The target is a TonB family protein from Erwinia aphidicola. Its binding site comprises strands, an adjoining loop and one face of a helix. The binder is a 119-residue nanobody, numbered sequentially rather than by an antibody scheme. All structures and binding outcomes here are computed predictions, not measurements.

Target sequence: MLCFVILLIFSSSSIAQTNTITYPPRAERLRITGYVEMTYDIDKSGKVDSLIITDSYPHGVFEAAVKKSAKNWVFEPDNPRRVTKQRVFFK

Starting nanobody: QVQLQESGGGLVQSGGSLRLSCAASRNIISSFSFGWYRQAPGNQRELVASILSGGSTSYVDSVKGRFTISRDIAENTVYLQMNSLNPEDTAVYYCKGFLLRLSDDYDYWGKGTQVTVSS

Predicted starting complex, target first:
């Protein structure tokens, strides 16, 4: 049941909680690789806000997984900021 | 509200070309993603081509090399250039505008434009 993707959104040396994206099971089984590119805000509570996916490859494969996983991401509180370009790879 | 209006359809002979236009009522071309879909009689609507807000494009295999999706931000318009048309391309073509966001998807559809390819 565990589908694992190592997400490079965080530094592994400094974060106790890992922000992840679940590899879509069908894409993993078919060995489909790709990427998603997005922009988003991190609010005062450390939650993602205003996320928009701006690019992806292949279209229609990884976007839903990013959107679903990003709802659970947690960052350091009291450091609001905008991530203007983040590309994540599915390998 | 966003309204999308397709144009450029018509009757064309096999091997011919058409350029479809999708005009948006608001300046959303750079911030939205767009897709062209088609529906032949008796079939479900199917994706043909898409362009994401970051500019990347994708095509279904049956149209690769023949169709090109593009946009002109200044004209608030998305295009589908269709070359080497064959009768199997006959359908109503629809423009869809959408955002890939966490909370809400905003989907806007045009009313469609007929493309008929004669043999």
């Amino acid at each position: 049941m565990l589908c694992f993707v190592i997400l490079l959104i965080f530094s592994s040396s400094s974060i106790a909680q890992t922000n992840t994206i679940t590899y879509p099971p069908r894409a993993e089984r078919l060995r489909i690789t790709g990427y998603v590119e997005m922009t988003y805000d991190i609010d005062k509570s450390g939650k993602v806000d205003s996320l928009i996916i701006t690019d992806s490859y292949p279209h229609g494969v990884f976007e839903a997984a990013v959107k679903k996983s990003a709802k659970n991401w947690v960052f350091e509180p009291d450091n609001p900021r905008r991530v203007t370009k983040q590309r994540v790879f599915f390998k | 509200q966003v309204q999308l209006q397709e144009s450029g359809g018509g009757l064309v002979q096999s091997g011919g070309s058409l350029r479809l236009s999708c005009a948006a009522s608001r300046n959303i071309i750079s911030s939205f993603s767009f897709g062209w879909y088609r529906q032949a009689p008796g079939n479900q609507r199917e994706l043909v081509a898409s362009i994401l807000s970051g500019g990347s494009t994708s095509y279904v295999d049956s149209v690769k090399g023949r169709f090109t999706i593009s946009r002109d931000i200044a004209e608030n318009t998305v295009y589908l250039q269709m070359n080497s048309l064959n009768p199997e391309d006959t359908a109503v073509y629809y423009c869809k505008g959408f955002l890939l966001r966490l909370s809400d998807d905003y989907d806007y559809w045009g009313k469609g434009t007929q493309v008929t390819v004669s043999s």

Initially, the binder's CDR2 loop meets target residues Thr54 to His59, while CDR3 reaches target Val48, Leu51, Ile53 and Lys67.

The first variant, with serine in place of Leu52, asparagine in place of Ser53 and tyrosine in place of Leu100, ranks lower than the starting design. It has no reliable pose. Binder Leu52 originally lies against target Asp55, Ser56 and His59, and Leu100 against target Ile53, so lost nonpolar packing may contribute.

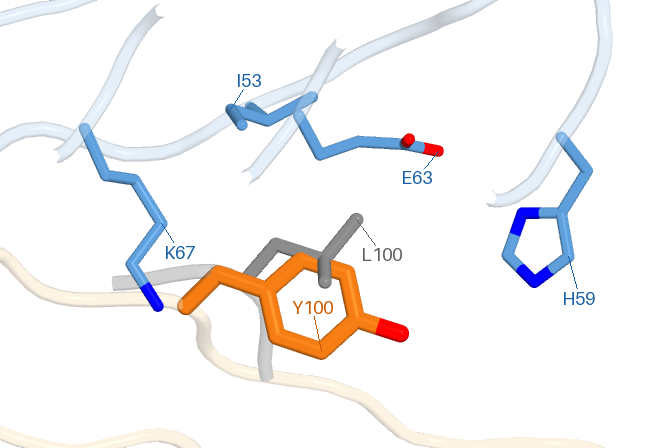
Tyrosine in place of Leu100 near target Ile53 and Glu63, with the old side chain gray, the new one orange and target residues blue. Here and below, any dashes link polar atoms that lie close in one sampled model; the discussion ignores those that don't recur across predictions.

Leucine in place of Ser50, alanine in place of Leu100 and phenylalanine in place of Leu102 together come out behind in the prediction, with placement uncertain. Leucine cannot reproduce Ser50's hydrogen bond to target His59, alanine offers target Ile53 less surface, and phenylalanine may fit poorly among target Val48, Leu51 and Lys67.

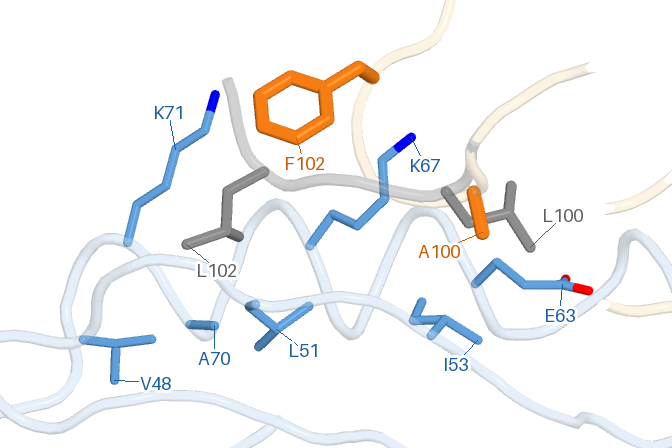
Phenylalanine at 102 and alanine at 100, overlaid on the earlier pose near target Leu51, Ile53 and Lys67.

A variant with threonine in place of Leu52, aspartate in place of Gly55 and threonine in place of Ser56 is expected to reduce affinity. No dependable pose emerges. Branching might disturb binder Ser56's hydrogen bonds to target Asp55 and His59, and the added carboxylate might be repelled by that target aspartate.

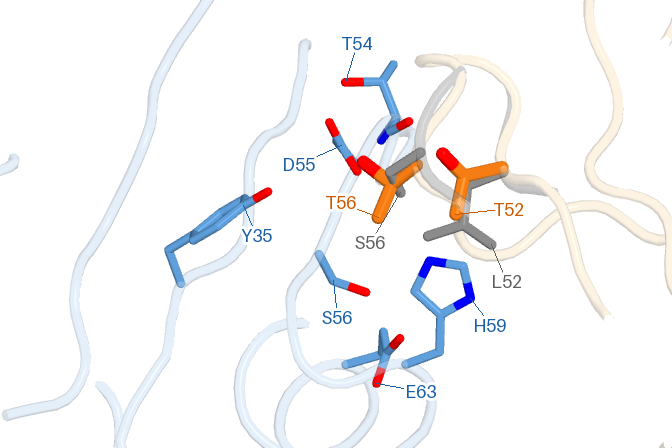
Threonines at 52 and 56, overlaid on the earlier pose near target Asp55, Ser56 and His59.

With arginine in place of Ser58, lysine in place of Leu102 and serine in place of Asp105, the predicted effect is negative and the docking unresolved. Binder Ser58 originally touches target His59, and Asp105 forms a salt bridge with target Lys67. Removing that acid while adding positive charge at 102 plausibly disfavors the lysine's surroundings.

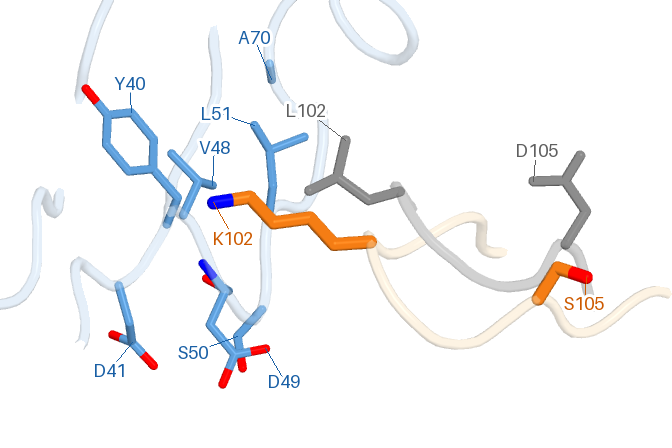
Lysine at 102 and serine at 105, overlaid on the earlier pose near target Val48, Leu51 and Ala70.

Tryptophan in place of Phe98, alone, ranks lower. The phenylalanine has no persistent target contact and the variant cannot be placed with confidence, so contacts do not explain the result.

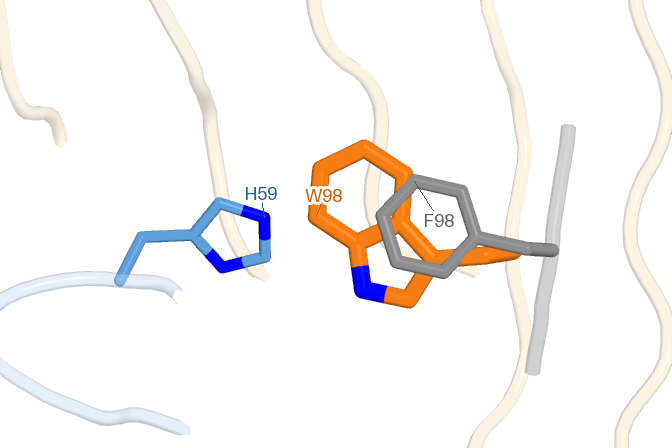
Tryptophan in place of Phe98, with target His59.

Combining lysine in place of Gly54, phenylalanine in place of Leu100 and proline in place of Leu102 is predicted to be deleterious, and yields no trustworthy pose. Binder Gly54 and Leu100 make backbone hydrogen bonds with target Thr54 and Ile53, respectively. A long side chain at 54, or a proline constraining CDR3, could upset this pairing.

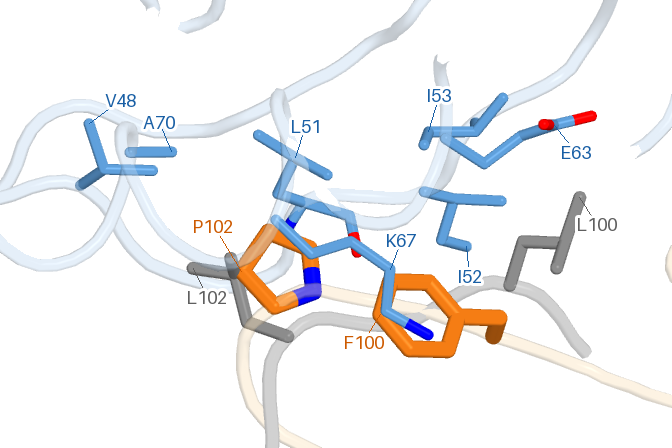
Phenylalanine at 100 and proline at 102, overlaid on the earlier pose near target Leu51, Ile53 and Lys67.

Isoleucine in place of Ser53, alanine in place of Gly54 and tryptophan in place of Leu100 come out ahead in the prediction, and this variant becomes the working design. Where serine only grazed the target, binder Ile53 packs against target Thr54 and bonds to its backbone. Ala54 keeps its backbone bond and adds contact with target Asp55. Trp100 retains its hold on target Ile53 and extends to Glu63. Binder Leu102 also gains a backbone bond with target Leu51 and contact with Lys71. Fuller packing and backbone pairing probably help, though no single change can be credited.

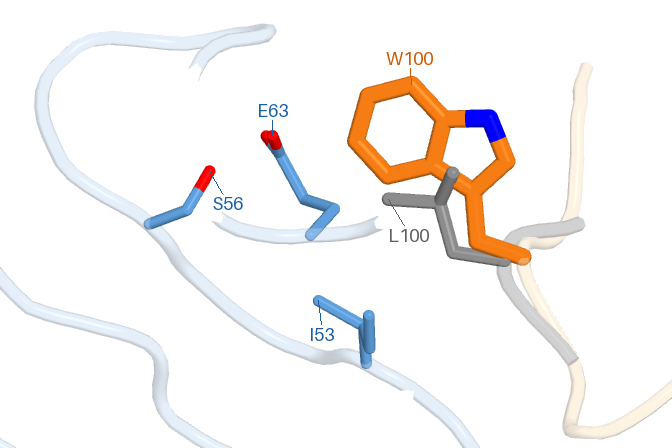
Tryptophan in place of Leu100 near target Ile53, Ser56 and Glu63.

Serine in place of Ala54, valine in place of Trp100 and glutamate in place of Leu102 rank far lower than this working design, without a credible pose. Valine probably cannot span target Ile53 and Glu63. Glutamate brings charge to a position that packs against nonpolar target Leu51 and Ala70, a cost that nearby Lys67 and Lys71 may not offset.

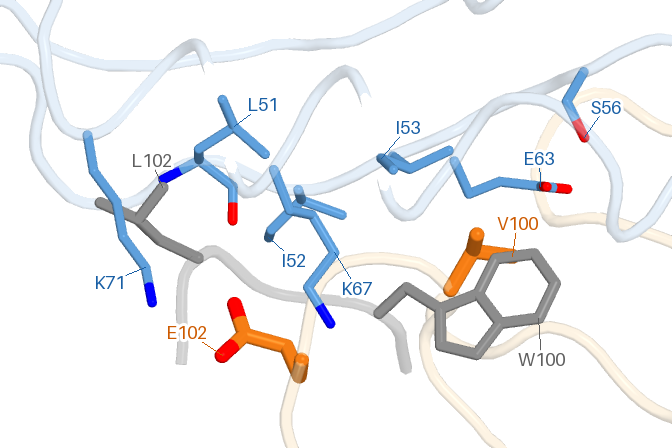
Valine at 100 and glutamate at 102, overlaid on the earlier pose near target Leu51, Ile53 and Lys67.

For lysine in place of Leu52, alone, the predicted effect is strongly negative. The modeled placement is unreliable. In this setting, lysine apparently cannot replace leucine's packing across target Asp55, Ser56 and His59, despite a charge complementary to the aspartate.

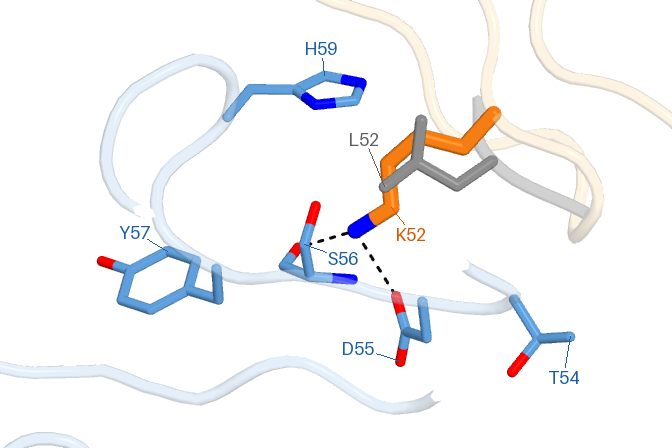
Lysine in place of Leu52 near target Asp55, Ser56 and His59.

Tyrosine in place of Leu52, threonine in place of Ile53 and threonine in place of Ser56 are together expected to reduce affinity greatly. With no settled pose, the cause is uncertain. The ring may crowd target Asp55 and His59, where binder Ser56 hydrogen-bonds, while threonine at 53 offers target Thr54 less nonpolar surface.

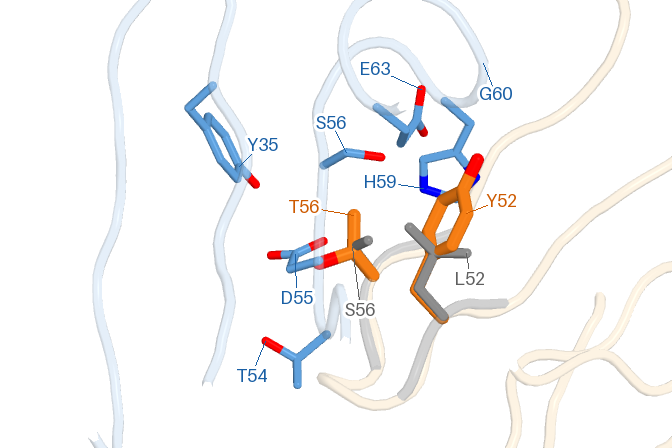
Tyrosine at 52 and threonine at 56, overlaid on the earlier pose near target Asp55, Ser56 and His59.

Isoleucine in place of Leu99 is predicted to be beneficial and is carried forward. Leucine only brushes target Ile52, whereas isoleucine packs against it. Branching nearer the backbone appears to position the same nonpolar bulk more usefully, and also suits an extended strand.

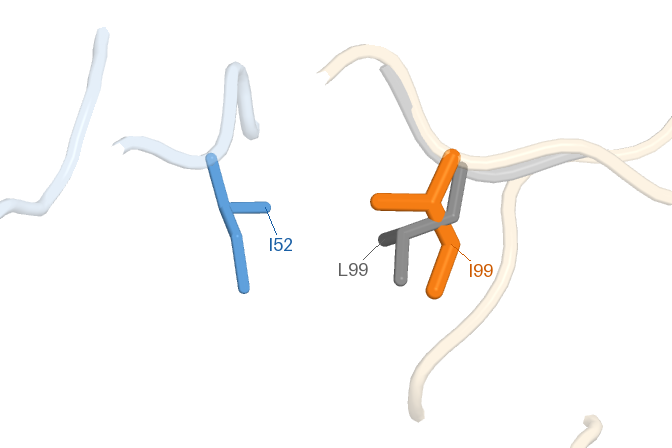
Isoleucine in place of Leu99 beside target Ile52.

Methionine in place of Trp100 ranks higher and joins the working design. Both residues bond to the backbone of target Ile53 and pack against Ile53 and Glu63. The unchanged contacts do not explain the gain, although a flexible chain may fit between strand and helix more easily than a rigid ring.

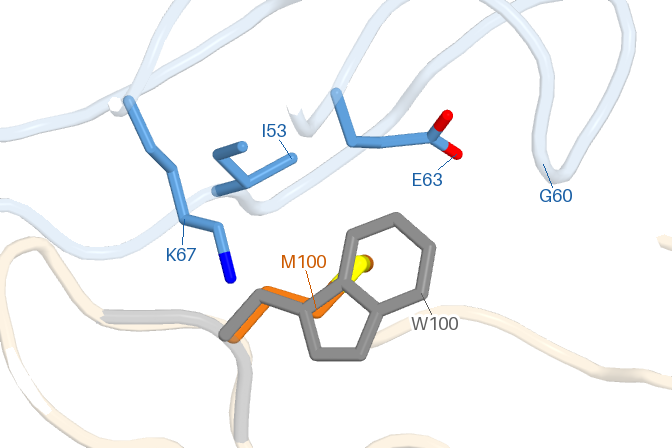
Methionine in place of Trp100 near target Ile53, Glu63 and Lys67.

Asparagine in place of Ser58 comes out behind in the prediction. Either residue rests against target His59, so the larger amide brings no new interaction and the cause remains unclear.

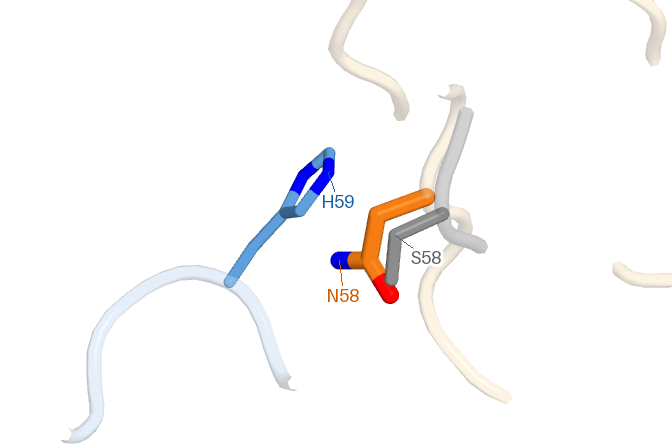
Asparagine in place of Ser58 beside target His59.

A variant with lysine in place of Leu52, tryptophan in place of Phe98 and glutamate in place of Tyr106 is expected to enhance affinity, and becomes the working design. Lys52 touches only target Asp55, and binder Ser50 and Ser56 lose their hydrogen bonds to target His59. Trp98 and framework Leu47 now pack against that histidine instead. Binder Ala54 shifts its packing from target Asp55 to Thr54, and the backbone of Arg101 bonds to target Lys67. Neither residue at 106 makes lasting contact. Lys52 and Trp98 each ranked lower alone in earlier designs, so they may be complementary, with tryptophan covering the histidine that leucine vacates. Glu106 or the intervening changes could also matter.

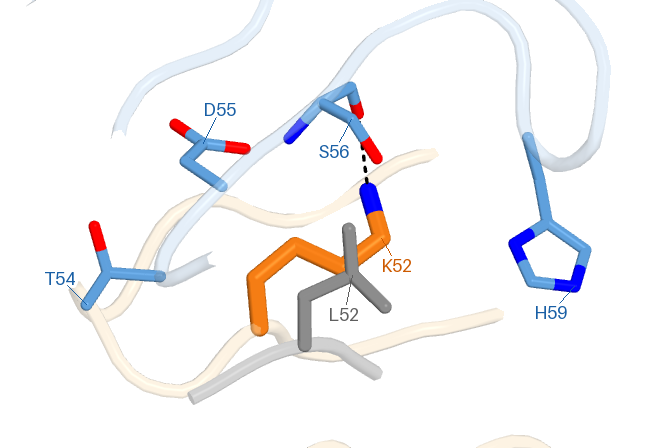
Lysine in place of Leu52 near target Thr54, Asp55 and His59.

Leucine in place of Lys52, serine in place of Ile53 and phenylalanine in place of Trp98 rank far lower. These reversions restore the earlier CDR2 contacts with target His59, but positions 47 and 98 lose it. Binder Ser53 gives up the backbone bond and packing with target Thr54, and Leu102 loses target Val48. The recovered hydrogen bonds seem insufficient compensation.

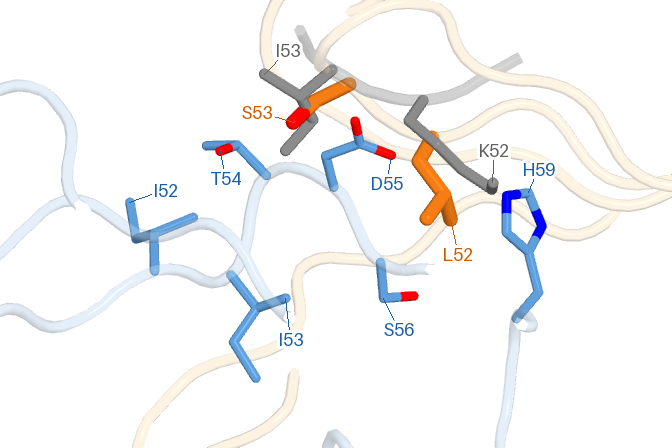
Leucine at 52 and serine at 53 near target Thr54, Asp55 and His59.

Asparagine in place of Asp105 is predicted to be deleterious. The salt bridge with target Lys67 becomes a hydrogen bond, and binder Leu102 loses contact with target Val48. Because the two side chains are similar in size, the result suggests that the negative charge matters.

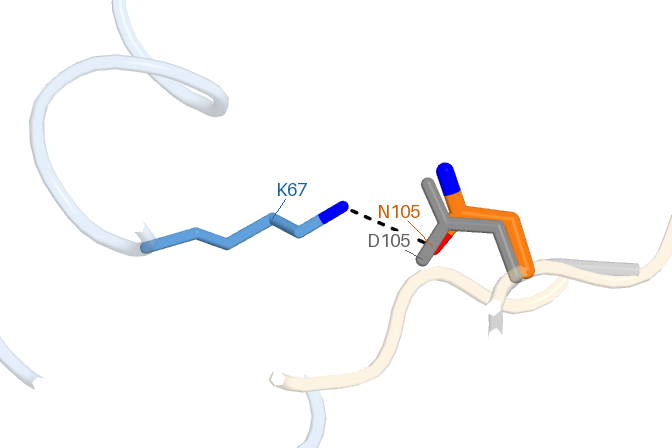
Asparagine in place of Asp105 beside target Lys67.

The best design carries Lys52, Ile53, Ala54, Trp98, Ile99, Met100 and Glu106. It ranks far higher than the start and has a confidently predicted interface.

Final nanobody: QVQLQESGGGLVQSGGSLRLSCAASRNIISSFSFGWYRQAPGNQRELVASIKIAGSTSYVDSVKGRFTISRDIAENTVYLQMNSLNPEDTAVYYCKGWIMRLSDDEDYWGKGTQVTVSS

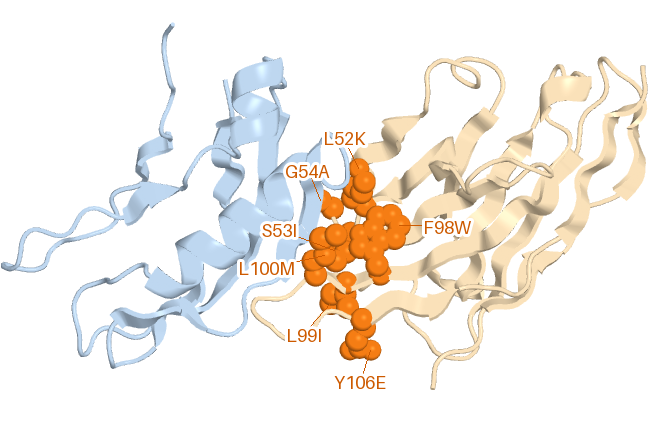
The final complex, with the target pale blue, the binder pale orange and side chains that differ from the start as orange spheres.

The predictions favor a binder that pairs with the target's strand backbone, through binder positions 53 and 54 at target Thr54 and position 100 at target Ile53. Nonpolar side chains support this pairing: isoleucine at 53, small alanine at 54, isoleucine at 99 against target Ile52, and flexible methionine at 100. Leucine at 102 covers target Val48 and Leu51. Target Lys67 favors an acidic partner at 105, while target Asp55 takes a hydrogen bond from binder Ser56. Target His59 is best served by packing from Trp98 and Leu47, with Lys52 beside target Asp55.

The predictions argue against introducing Lys52 or Trp98 alone, neutralizing Asp105 or placing asparagine at 58. Small residues at 100 and replacements for Leu102 also look unfavorable, although these appear only alongside other changes.